Engineer: The target is a multi-sensor hybrid histidine kinase from Cyclobacteriaceae, possibly a single domain of it.

Target sequence: MDQGQKKLYNLVNLEEISGGSQEFINEMIKLFISQAEITIDGFNQAINKKDFATIRDLAHQIKPSIDNIKITTLMPIIREVERLAETEGTSENLALNIDTVNSELEIVIQQLQMELN

Starting nanobody, numbered sequentially: EVQLVESGGGLVQPGGSLRLSCVGSGRDIGNSVLGWYRQAPGQEPEFLARISTSGYTEYADSVKGRFTISRDLAKSTVYLQMDYLKPEDTAVYYCNAISASSFEQAWGQGTQVTVSS

The predicted pose of the binder on its target:
């Protein structure tokens, strides 16, 4: 049965190092979901407070995870969030890019939660 | 930043034993998923053993009963005890750490194990 939208990630890197362990893959998925939820909440709080240093740090910190599970559409957007937070924090583009990141992360979280059954 | 350094490789006769060590610096390895892999020339890396942040161990079928992973958190060190070595165990052995909080992955430079026939 078709599960709807095409997956925004792939687990090839995790599968290559898993040694066939679904338990390992599930653990890494749960850790990513937790990090993504913290990042979404952190972006929403920090943009409201104009805390651009926190925005930059959150964007920087999640990049290795986005790369690890190959959310390729998100990587350029998260890099732009990081750049704008460093140099153009008051730009309306920062808030727009954060909205895009949060929307894509929420879709990824939902898709990854379906993997955990 | 985590740096991993393997040691303990060398030349051993078939049926012999070696103990590999991997010392982590820069960060506490206690919050990392730690593993051992090996790679022979022209082949993809092969997973051998993993120890989770909670201490659960997993092994590839090819090494079950012969290899044992352990860690000493006070020394920031993960070990691979290798018994009953065979010529097909000849490879470069790498340790790996994946941070549970940042998903950052680190690999050591590798240590050569040669089992002479």
């Amino acid at each position: 049965m078709d599960q709807g939208q095409k997956k925004l990630y792939n687990l090839v890197n995790l599968e290559e190092i898993s040694g066939g362990s679904q338990e390992f893959i599930n653990e890494m998925i749960k850790l990513f979901i937790s990090q993504a939820e913290i990042t979404i909440d952190g972006f929403n709080q920090a943009i409201n407070k104009k805390d651009f240093a926190t925005i930059r740090d959150l964007a920087h910190q999640i990049k290795p995870s986005i790369d690890n599970i190959k959310i390729t559409t998100l990587m350029p957007i998260i890099r732009e969030v990081e750049r704008l937070a460093e140099t153009e924090g008051t730009s309306e583009n920062l808030a727009l890019n954060i909205d895009t990141v949060n929307s894509e992360l929420e879709i990824v979280i939902q898709q990854l939660q379906m993997e955990l059954n | 930043e985590v740096q991993l350094v393997e040691s303990g490789g060398g030349l051993v006769q078939p049926g012999g034993s070696l103990r590999l060590s991997c010392v982590g610096s820069g960060r506490d390895i206690g919050n990392s998923v730690l593993g051992w892999y090996r790679q022979a020339p022209g082949q993809e890396p092969e997973f051998l053993a993993r120890i989770s942040t909670s201490g659960y161990t997993e092994y590839a079928d090819s090494v079950k009963g012969r290899f044992t992973i352990s860690r000493d958190l006070a020394k920031s060190t993960v070990y691979l005890q290798m018994d009953y070595l065979k010529p097909e165990d000849t490879a470069v052995y790498y340790c790996n750490a994946i941070s549970a909080s940042s998903f950052e992955q680190a690999w050591g430079q590798g240590t050569q194990v040669t089992v002479s026939s």

Analyst: All structures and changes in binding here are computed, and none has been confirmed by measurement.

Engineer: What does T53V/S102A do to the nanobody?

Analyst: It ranks worse. The mutations remove hydroxyls from CDR2 and CDR3, but neither the start nor the mutant docks reliably, so contacts cannot explain the result.

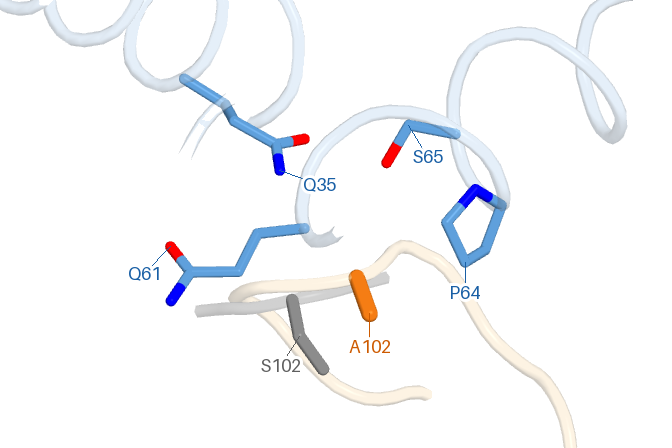
S102A near target Q35, Q61, P64 and S65, with the old side chain gray, the new one orange and target residues blue. The close-ups each come from a single predicted structure, whose polar contacts are dashed; the description keeps to bonds found in a majority of the models.

Engineer: And R50Q, in CDR2?

Analyst: Predicted affinity decreases. Glutamine gives up arginine's charge and reach, though the binding position is still too uncertain to name a lost contact. The start remains the template.

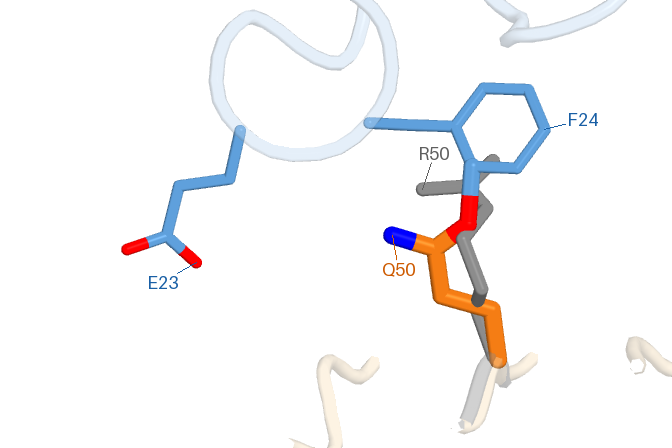
R50Q near target E23 and F24, with the old binder laid onto the new pose.

Engineer: What about F103L, in CDR3?

Analyst: That ranks better and becomes the template. A credible complex now appears, with L103 against the target's L31, F32 and S65. A smaller, flexible hydrophobic side chain may suit this largely greasy spot better than a rigid ring.

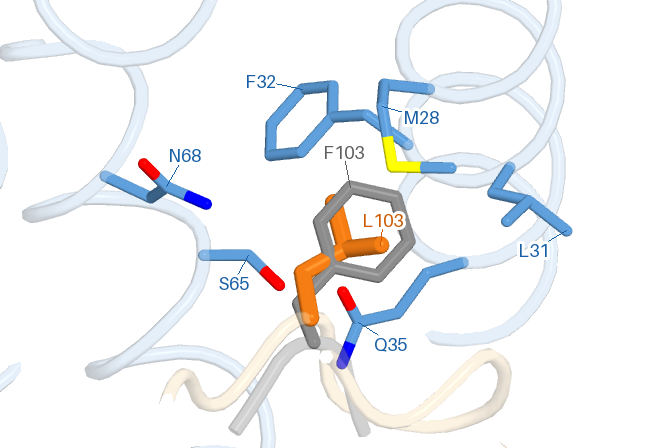
F103L among target M28, L31, F32, Q35, S65 and N68.

Engineer: How does A100F fare in the same loop?

Analyst: The modelled interaction gets much weaker. A100 rests against target L31, and with phenylalanine the nanobody has no dependable placement. There is probably too little room for a ring.

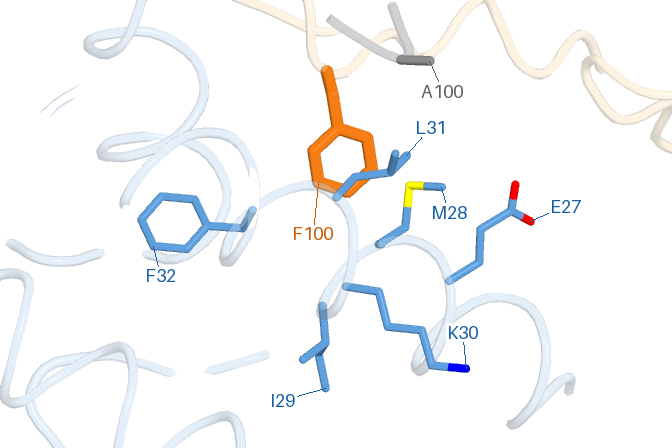
A100F laid onto the earlier pose, beside target residues E27 to F32.

Engineer: Suppose we make L103E.

Analyst: It is predicted to be very harmful, and the docking becomes uncertain. Replacing leucine would put a carboxylate against target L31 and F32, where shedding its water likely costs more than it gains.

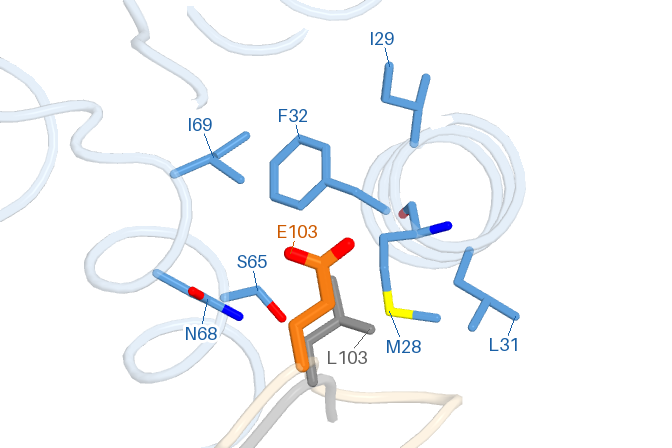
L103E laid onto the earlier pose, near target M28, L31, F32 and S65.

Engineer: What happens with E58D/S102G?

Analyst: It ranks far worse, with no trustworthy complex. In the template, CDR2's E58 hydrogen-bonds to target S21, despite the like charge of target E23 nearby, and the backbone of S102 bonds to target S65. Aspartate may fall short, or glycine may loosen CDR3; the pair doesn't tell us which.

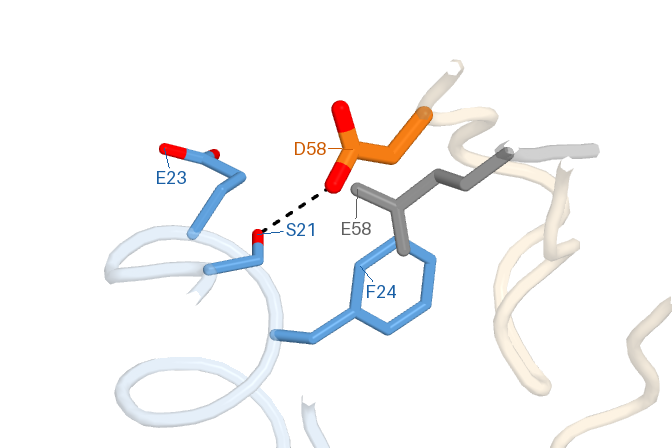
E58D beside target S21, E23 and F24.

Engineer: And R50Y/S102L?

Analyst: We expect a much weaker binder, and its placement is unresolved. R50 hydrogen-bonds to the backbone of target I17 and S18 and lies against S18 and F24. Tyrosine would struggle to reproduce those bonds, but leucine could also disturb the contact between position 102 and target S65.

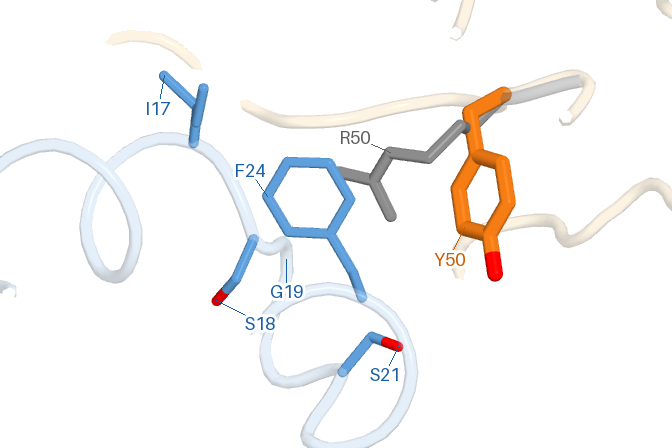
R50Y laid onto the earlier pose, near target I17, S18 and F24.

Engineer: What about R50M/E58H?

Analyst: Predicted affinity decreases sharply, and no clear binding mode survives. Methionine is long but cannot donate arginine's hydrogen bonds to the target backbone. Histidine removes the repulsion from target E23 but may miss S21. Either could be responsible.

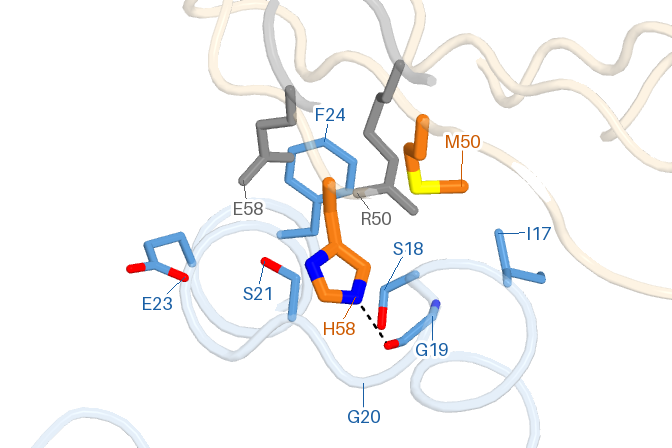
R50M/E58H near target I17, S18, S21, E23 and F24.

Engineer: How does V33P/I98H do?

Analyst: It ranks far worse and cannot be placed reliably. V33, in CDR1, only grazes target F24, E27 and M28, while I98, in CDR3, nestles against F24 and M28. Histidine may be too polar for that patch, and proline may distort CDR1.

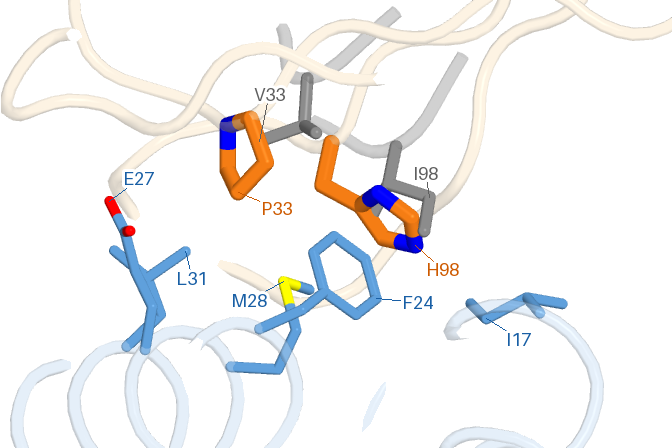
V33P/I98H near target I17, F24, E27, M28 and L31.

Engineer: What does L103R give?

Analyst: A much weaker modelled interaction, without a settled orientation. As with glutamate, a charge replaces the leucine beside target L31 and F32. That suggests this spot tolerates neither sign.

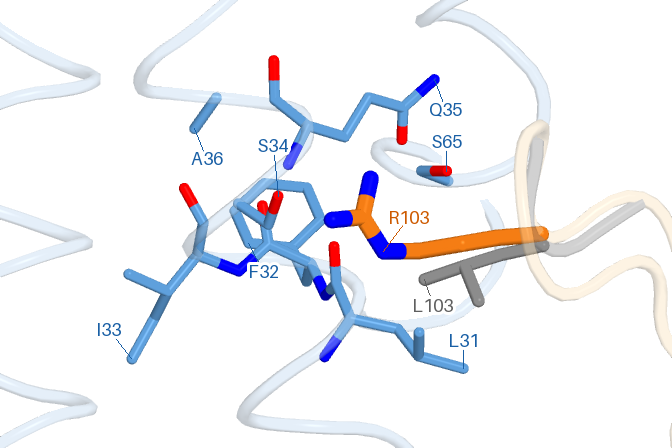
L103R laid onto the earlier pose, near target L31, F32, Q35 and S65.

Engineer: And I98F/Q105Y, both in CDR3?

Analyst: The pair is predicted to be very harmful, leaving the complex ill-defined. I98 already fits against target F24 and M28, and Q105 just brushes target I17. The added rings might crowd the interface, though neither can be blamed individually.

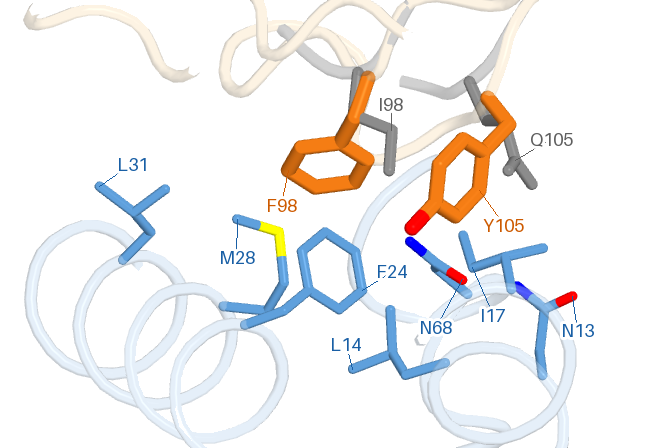
I98F/Q105Y laid onto the earlier pose, near target I17, F24, M28 and N68.

Engineer: Take V33K/L103Y.

Analyst: It ranks far worse, with no convincing docking. Lysine might have reached target E27, but no such pairing is established. Tyrosine returns a ring to leucine's place by target L31 and F32, which may repeat phenylalanine's difficulty, although V33K confounds the comparison.

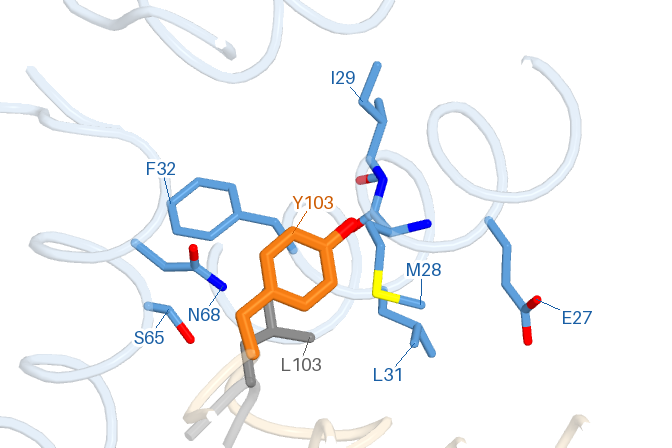
L103Y laid onto the earlier pose, near target M28, L31, F32 and S65.

Engineer: What about R50Y/L103I?

Analyst: This is expected to be a much weaker binder, again of uncertain placement. Isoleucine stays hydrophobic but branches closer to the backbone, which could alter the fit against target L31. Because arginine's bonds to target I17 and S18 go too, we cannot judge isoleucine alone.

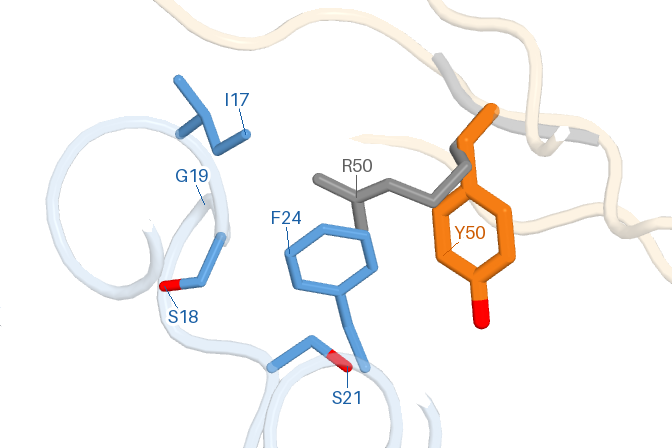
R50Y laid onto the earlier pose, beside target I17, S18, G19, S21 and F24.

Engineer: And S102N?

Analyst: Predicted affinity increases greatly, making this the template. Serine offered a backbone hydrogen bond to target S65. Asparagine keeps that, adds a backbone-to-backbone bond with S65, hydrogen-bonds to the backbone of target Q61 and leans on P64. Its longer, polar side chain seems to reach where serine cannot. Meanwhile, the binder's L103 trades contact with target F32 for N68.

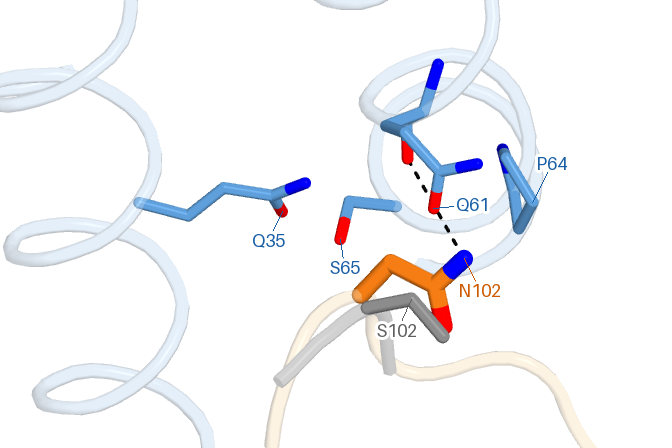
S102N beside target Q35, Q61, P64 and S65.

Engineer: How does Q105M fare?

Analyst: It ranks far worse, and the docking turns unreliable. Glutamine only skims target N13, I17 and N68, so those light contacts don't explain such a large drop.

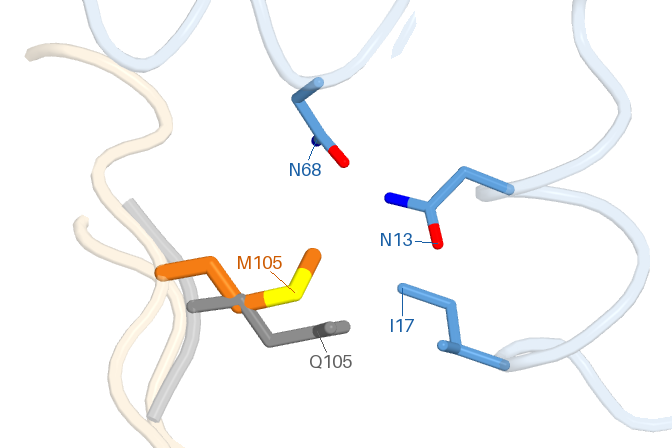
Q105M near target N13, I17 and N68.

Engineer: What about Y56K/Q105M?

Analyst: The modelled interaction gets stronger, and this becomes the template. In CDR2, Y56 hardly met target E23, whereas K56 forms a salt bridge with it. M105 now settles against target I17, a sensible hydrophobic match. Since Q105M alone ranks far worse, lysine makes the difference in this background, perhaps by steadying the complex. We don't know whether methionine adds anything.

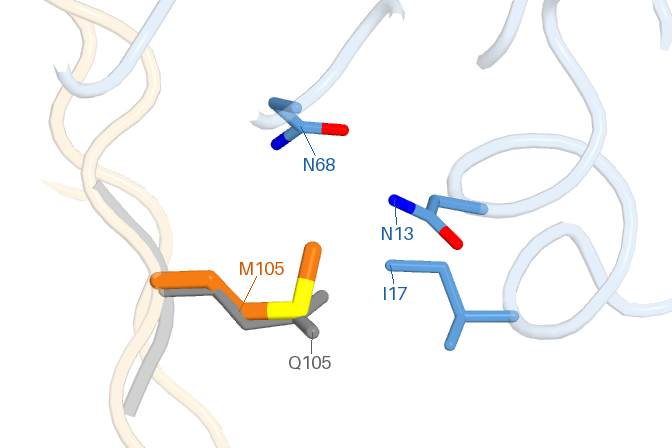
Q105M, from the double mutant, near target N13, I17 and N68.

Engineer: And R50K?

Analyst: It is predicted to be very harmful, with no stable placement. Lysine keeps the charge but lacks the flat guanidinium group, which can donate hydrogen bonds in several directions. Arginine's shape thus seems important for engaging the backbone of target I17 and S18 while lying against F24.

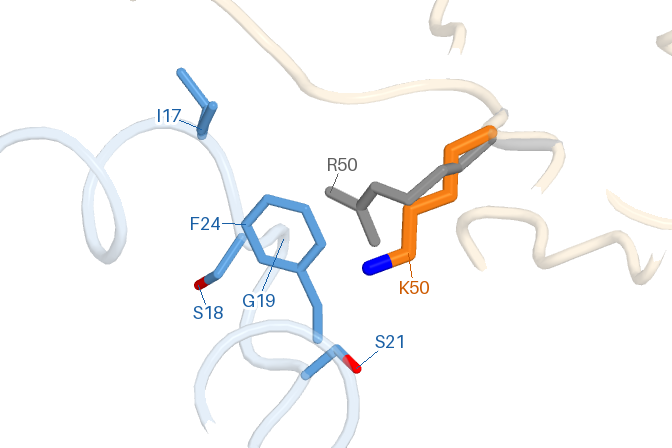
R50K laid onto the earlier pose, near target I17, S18 and F24.

Engineer: Which design comes out best overall?

Analyst: The one carrying Y56K/S102N/F103L/Q105M. It ranks far better than the start, and its predicted interface is confident.

Final sequence: EVQLVESGGGLVQPGGSLRLSCVGSGRDIGNSVLGWYRQAPGQEPEFLARISTSGKTEYADSVKGRFTISRDLAKSTVYLQMDYLKPEDTAVYYCNAISASNLEMAWGQGTQVTVSS

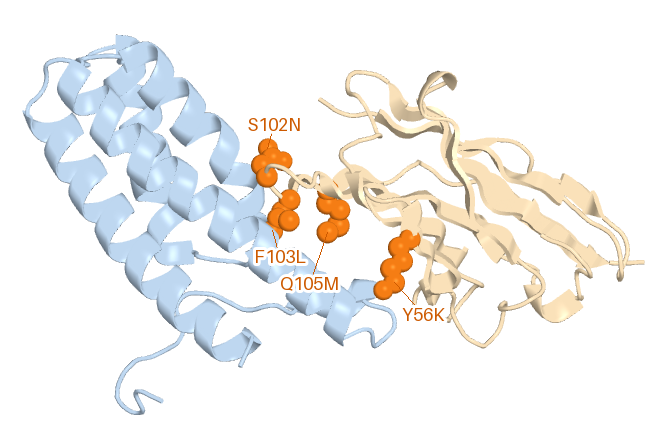
The whole final complex, with the target pale blue, the binder pale orange and side chains that differ from the start as orange spheres.

Engineer: So what does this target want from a binder?

Analyst: The predictions favor well-fitted hydrophobic side chains in CDR3: leucine at 103 against target L31, S65 and N68, a small alanine at 100 against L31, and isoleucine at 98 against I17 and F24. Target I17 also meets the binder's M105 and framework residues Y37 and W107, while framework F47 covers target G19.

Around that core they favor specific polar partners: arginine at 50 for the backbone of target I17 and S18, asparagine at 102 for Q61 and S65, lysine at 56 for E23, and glutamate at 58 for S21, though 58 is never changed alone.

They argue against replacing R50, even with lysine, against a charge or ring at 103, against a bulky ring at 100, and against methionine at 105 without lysine at 56.